# Side-chain changes at the interface of a minibinder and B1L550

The target was the protein with UniProt accession B1L550. Its binding site comprised a helical face, a short stretch of strand and several neighbouring loops.

Target sequence: MRLPEELLERARDIHSEAPSHRIKLDRVGSFGLKVPVEFKGFLLLAEADVWVSLPEGRRGVDLSRQVEAIYELSNPPKDPFSLCREAAISLLEKLNYADSSGVSIRFDAPLQDGESLKYYGVEISSIASDEIINKIRVEILGMTACPCTAELIRAYKSSEIAATHTQRSLGILEVSTKAEHPDPDKLASIIERAMSSPLRTYTKRPDEGGLVIRSLSNARLAEDVVREMIHLFLEEFGHLPEDTHILAAVRSMESVHMHDIYAERSFSLDEIRKEISSH

Starting minibinder, 89 residues: SEFTVEAEINGVRIRIVVTVNGREIRIVVTIEKDGRRIRFQYVISDPEKLAKYLEQIERNIKLFGVDPEEVKRLIEEVRRMIEEILERL

Predicted complex (target, then binder):
Amino acid sequence: MRLPEELLERARDIHSEAPSHRIKLDRVGSFGLKVPVEFKGFLLLAEADVWVSLPEGRRGVDLSRQVEAIYELSNPPKDPFSLCREAAISLLEKLNYADSSGVSIRFDAPLQDGESLKYYGVEISSIASDEIINKIRVEILGMTACPCTAELIRAYKSSEIAATHTQRSLGILEVSTKAEHPDPDKLASIIERAMSSPLRTYTKRPDEGGLVIRSLSNARLAEDVVREMIHLFLEEFGHLPEDTHILAAVRSMESVHMHDIYAERSFSLDEIRKEISSH
Amino acid sequence: SEFTVEAEINGVRIRIVVTVNGREIRIVVTIEKDGRRIRFQYVISDPEKLAKYLEQIERNIKLFGVDPEEVKRLIEEVRRMIEEILERL
């Protein structure tokens, strides 16, 4: 049933009123929207959140205009990075009472894995105000091999057989920058290259053996995986603005323990360069 | 090497400052409409991607409800100027 449109003329505009308590709000929005995106030729279903700030003198946000803004831009489907940045700008333009707007988009990104696919997690956001800040978080699983056990077994077998426990580890790179979002595939590659070896969707026995040998030959502490991620990140993305902020982390699901190991470092490009140059 | 291009389209003021330093291209776009100012920053380390970034800038400016043909001409002028600088390198 559709109500008569004449009622709009008689009803108060609740959203434009002043609130009883003049308190600004940082994020008022619509969360968990389903949006189509196109990524590397794939049509994916993504999940999006949209929001704006709400000044102390305005009672409410025009929530339907928020949803309309992102859906108008998502038809036809386009790459999620353009959608994210454009929607953040559109929200700020359309909701002129807001000091800032934000959009986040989450999807599983396909990655070629031999003749099959594997997937890694991507979450991007764009916060628009008098500047735009773009954030990306990439999560991908890799294989890690324990160097401590490998060394003990090497000492026992005198290098005849290298062995150690291996496990899945979740690598995380999160980047917040005033420049464009970094390429998620490059971030995923940095994480995988920092691990002892990548994980595969499937392998045949000769390839599986090679993968295991690679991991044993490249055994790394979780701390050193994080350090390697940072090193590789600086090689690839050292050109980003100095105030770019990065979080690099690993959560290792240790195969010989009931618990996980975690290592993390956050830094700005300016901060890490000073740290490295002091040595 | 640095240049600035300014335009006003349908009451929206647009300022584009481009800095080319070796292979790095930095583009700062400032848009002012109805007293609100928004600043976009782009850092291009691969000149082969210049066209892609300029297309994104064009789309961002169009979100402000300005004449798309005038925006297109503005972006083409910026592109031409950047390409001339890159040819001398």

The binder's first helix lay against target S82, R85, E86 and I89. Its fourth strand made backbone contact with target D130 and ran past target I132, A179 and E180, ending in a loop beside target H239. All structures and outcomes were computed rather than measured, with each change judged by how its predicted interface scored. Each design was compared with its parent sequence, the best one up to that point.

## The loop beside target H239 and the helix over target I89

The first design carried S45Q, at a binder loop serine that rested against target H239. It scored about level with the parent sequence and was not kept. The glutamine still touched H239, and nearby contacts shifted with no net benefit.

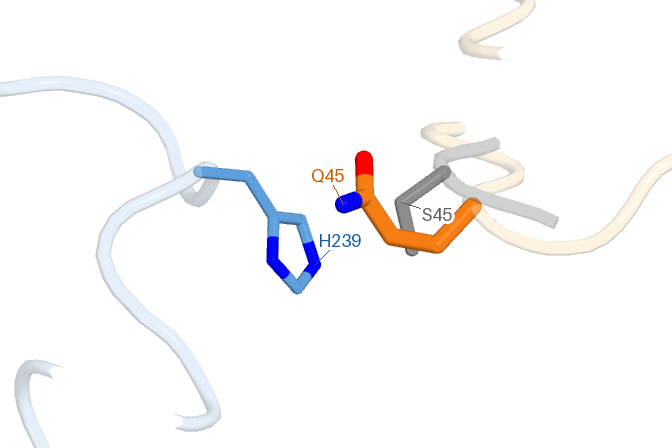
S45Q beside target H239, with the old side chain in gray, the new one in orange and the target in blue. These views use one predicted model apiece and draw its polar contacts as dashes; the discussion ignores those that don't recur across predictions.

N60F replaced an asparagine in the binder helix that lay against target I89. This design scored far below the parent sequence and was dropped. The binder could not be placed reliably on the target, so no new contacts could be assigned. The rigid ring may have been too large for the space between the helices.

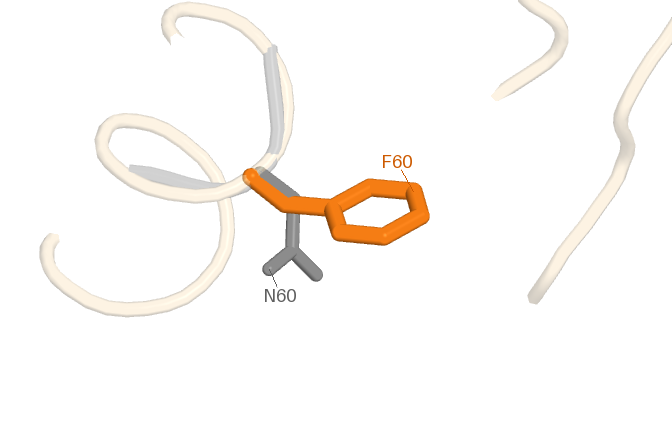
N60F, with the old binder laid onto the new pose and no target residue near enough to draw.

N60I exchanged the same asparagine over target I89 for isoleucine. The design was predicted to bind far more tightly and became the parent sequence. I60 kept the I89 contact, while binder Q41, V43 and L63 gained contacts with target K178, H239 and S90, respectively. A nonpolar side chain of moderate size probably matched I89 better than either a polar amide or a bulky ring.

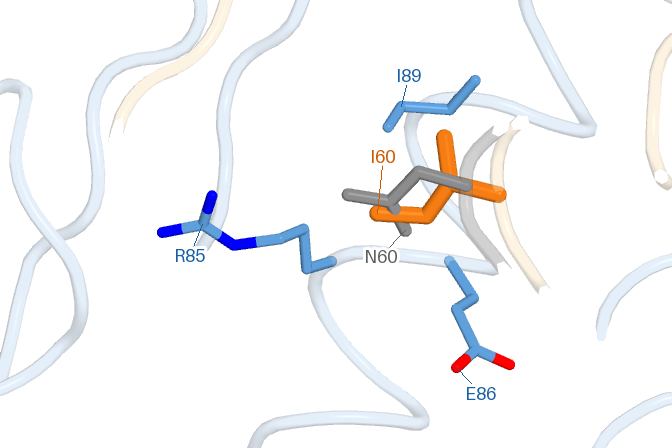
N60I with target R85, E86 and I89.

## The strand and loop facing target K178 and H239

Q41L altered a glutamine in the binder's fourth strand that touched target K178. Predicted binding was essentially unchanged, and the parent sequence stood. Leucine reached target A179 as well as K178, but binder R39 lost its salt bridge to target E131 and its backbone pairing with I132. Gains and losses may have cancelled.

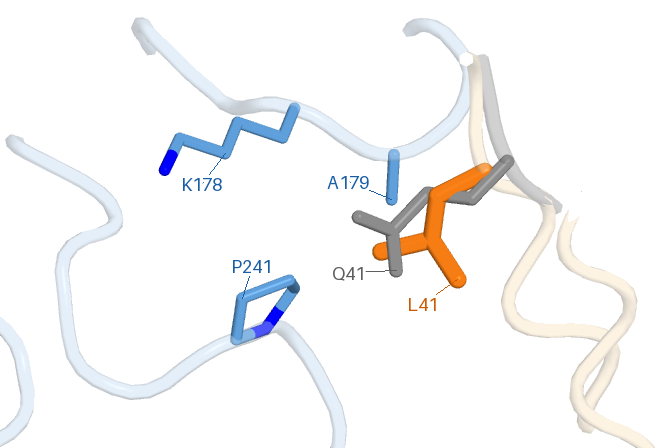
Q41L with target K178, A179 and P241.

Q41Y put an aromatic ring in place of that glutamine beside target K178. The design scored on a par with the parent sequence and was set aside. Tyrosine contacted target K178 and P241 and formed a backbone hydrogen bond with R85, while binder I38 and L63 lost contact with target L92 and S90. Extra local contact apparently did not improve the interface as a whole.

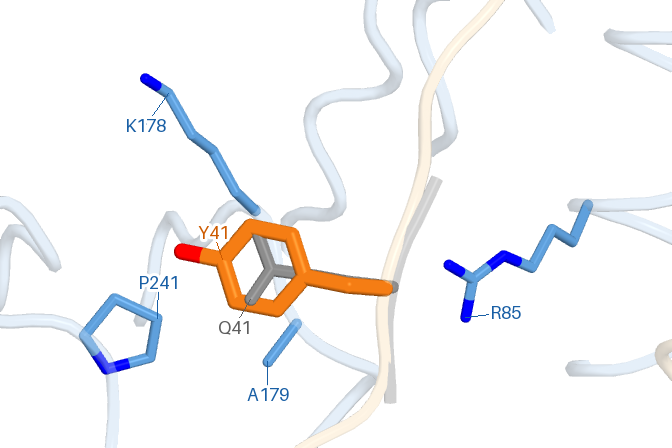
Q41Y with target R85, K178, A179 and P241.

S45T changed the binder loop serine, which in this parent sequence only grazed target H239. It gave a comparable predicted binder and was not retained. Threonine settled against H239, but nearby binder V43 lost its contact with target A179.

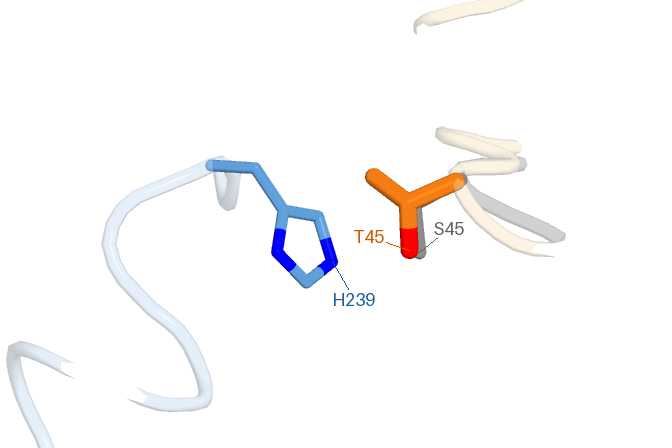
S45T beside target H239.

S45V replaced the same serine, at the fringe of target H239, with valine. This design scored above the parent sequence and took its place. Valine lay against H239, with no contacts altered elsewhere. Glutamine and threonine had also reached that histidine without benefit, so the gain probably came from offering its ring a wholly nonpolar surface. Threonine has nearly the same shape as valine but carries a hydroxyl in place of a methyl group.

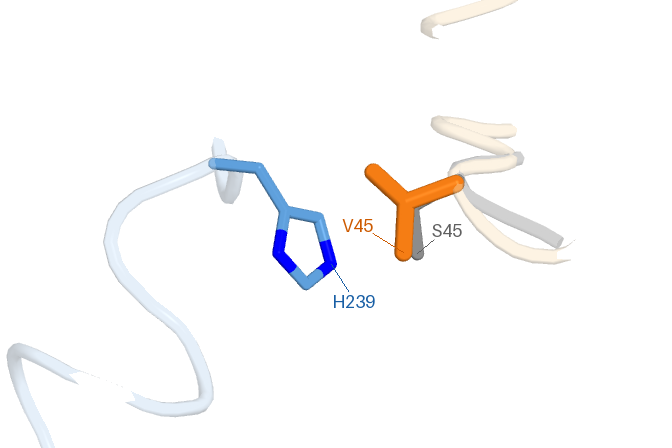
S45V beside target H239.

## The helical face and the adjoining strand

Q56S and L63T were made together in the binder helix, where Q56 hydrogen-bonded to target S82 and L63 covered target E86, I89 and S90. The result was a poorer predicted binder, and neither change was kept. S56 hydrogen-bonded to E86 instead, and T63 touched only S90. Reduced cover of the nonpolar I89 was a plausible cause, although the two changes were not tested separately.

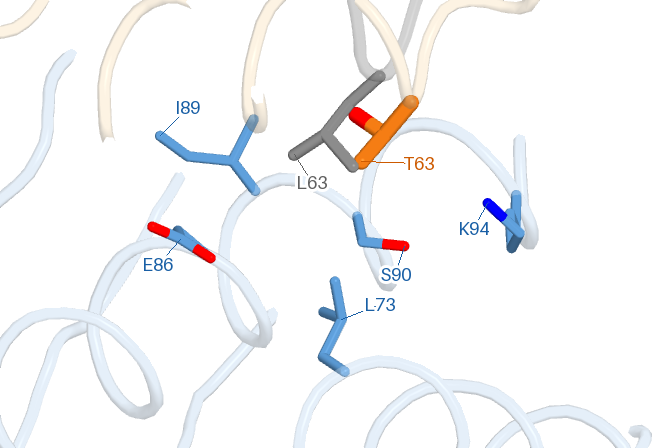
L63T with target L73, E86, I89, S90 and K94.

The next design combined Q41K, at the binder glutamine against target K178, with Q56D, at the one bonded to target S82. It scored much like the parent sequence, which remained in place. K41 touched target K178 and A179. D56 kept the S82 bond and formed a salt bridge with target R85, but sat near the negatively charged E86. Repulsion between like charges may have offset the new attraction.

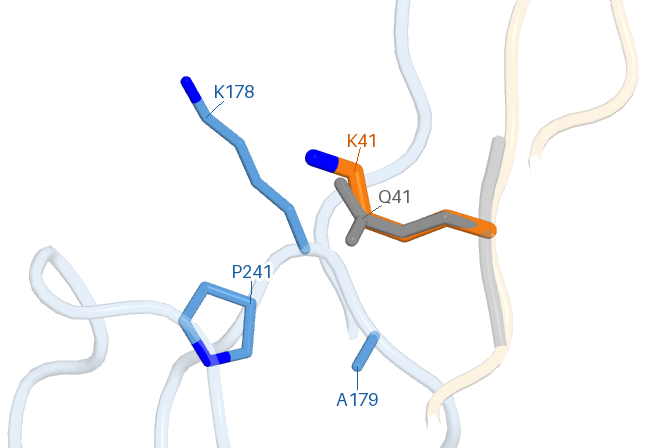
Q41K with target K178, A179 and P241.

Y42Q and I60Q replaced a binder strand tyrosine that contacted target R85 and E180 and the helix isoleucine over target I89. The design was predicted to bind more weakly and was dropped. Q42 only brushed E180, while Q60 still touched I89. A polar amide at position 60 probably gave up the advantage of isoleucine, though removing the tyrosine ring could also have contributed.

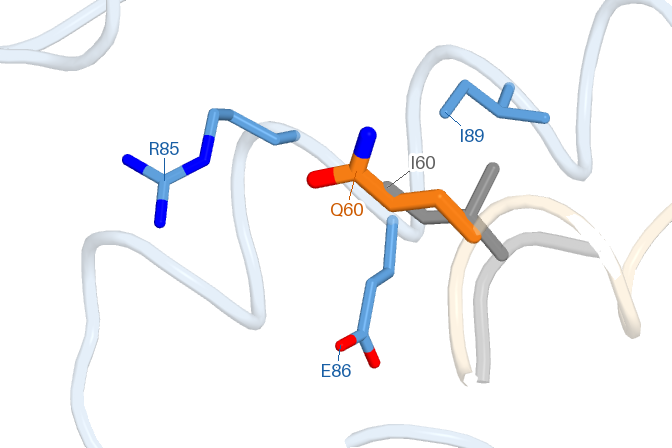
I60Q with target R85, E86 and I89.

K52W changed a lysine in the binder helix that had no consistent contact with the target. This design scored far below the parent sequence and was discarded. The prediction gave no dependable arrangement of the complex, so contacts could not explain the result. The large indole may have disturbed the helix or its approach to the target.

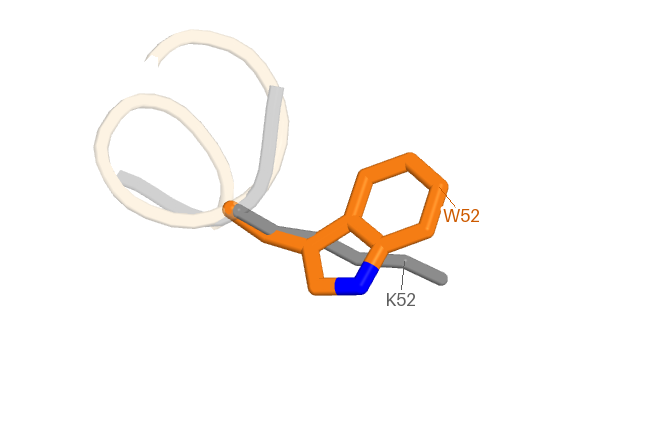
K52W, with the old binder laid onto the new pose and no target residue near enough to draw.

Q41M and Q56E replaced the binder glutamines that touched target K178 and hydrogen-bonded to target S82. The pair made a far better predicted binder, which became the parent sequence. M41 lay against target K178 and P241. E56 kept the S82 bond, pressed against S82 and E86, and formed a salt bridge with R85, despite the like charge of E86 nearby. Binder F40 and I60 gained contacts with target I89 and E86, and binder K52 formed a salt bridge with target D79, although a few other contacts lapsed.

Glutamate's extra length may have let it pair with R85 more comfortably than aspartate, and flexible methionine may have fitted well between the lysine stem and the proline ring. Neither change was made alone, so the gain could be credited only to the pair.

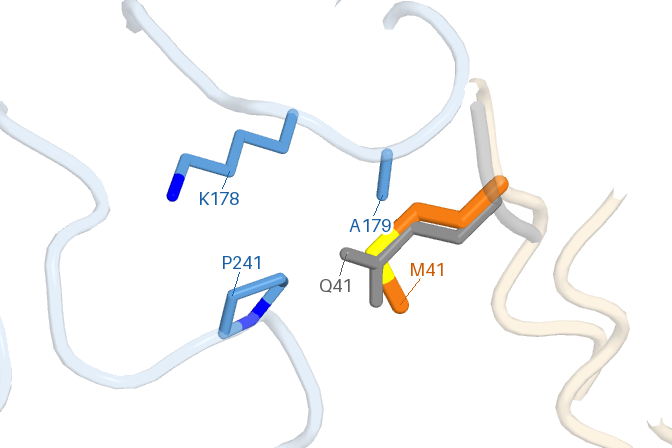
Q41M with target K178, A179 and P241.

## The acidic loops at target D130 and D79

R39Y altered a binder strand arginine whose backbone paired with target D130 and I132. The design scored below the parent sequence and was not carried forward. Tyrosine preserved that pairing and added contact with target E131, so the contacts did not account for the decline. A positive charge may have suited the acidic D130 and E131 even without a salt bridge in this parent sequence.

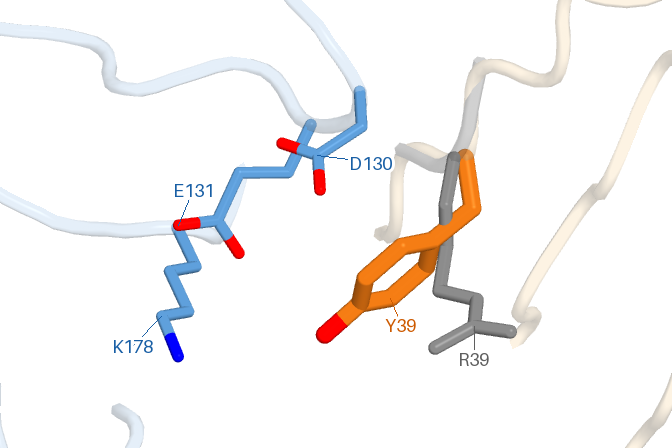
R39Y with target D130, E131 and K178.

K52N replaced the binder helix lysine that now formed a salt bridge with target D79. Predicted binding stayed about the same, and the parent sequence was retained. Asparagine made no lasting contact with the target, suggesting that the bridge had contributed little, as is common for ion pairs exposed to water.

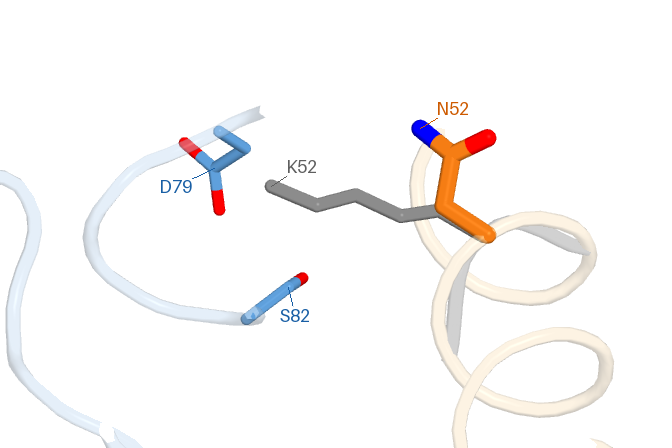
K52N with target D79 and S82.

## The whole interface

The best design was the one that added Q41M and Q56E to the earlier N60I and S45V. It scored far above the starting minibinder, and its interface was predicted with confidence.

Final sequence: SEFTVEAEINGVRIRIVVTVNGREIRIVVTIEKDGRRIRFMYVIVDPEKLAKYLEEIERIIKLFGVDPEEVKRLIEEVRRMIEEILERL

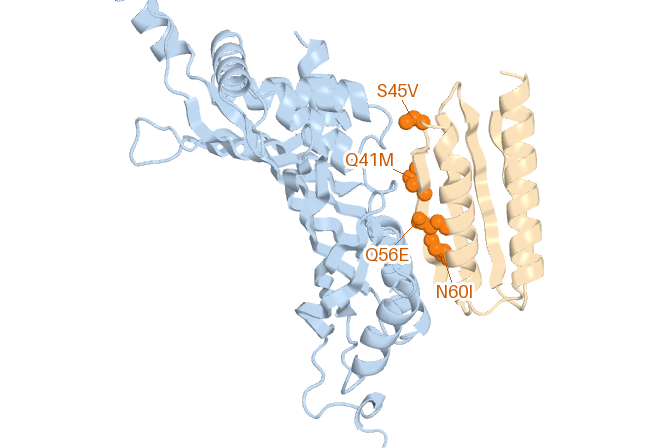
The final complex, with the target in pale blue, the binder in pale orange and the side chains changed by Q41M, S45V, Q56E and N60I as orange spheres.

On the binder helix, the predictions favored nonpolar cover for target I89, with a medium-sized aliphatic residue at position 60 supported by F64 and by F40 from the strand. In the binder loop, they favored a small nonpolar residue at position 45 against target H239. Methionine at binder position 41, by target K178 and P241, and glutamate at position 56, by target S82 and R85, were favored as a pair. Binder position 39 supplied backbone pairing with target D130 and I132 and fared better as arginine than as tyrosine. Binder K33 and R59 formed salt bridges with target E93 and E86, and binder R36 bonded to the target backbone, but these positions were never varied.

The predictions weighed most heavily against the large aromatics tried on the binder helix, phenylalanine at 60 and tryptophan at 52. They also disfavored designs that put polar residues in place of binder Y42, I60 or L63, although that evidence came from paired changes. An added contact often brought no predicted gain, and the better guide appeared to be how well a side chain's size and polarity matched the target surface facing it.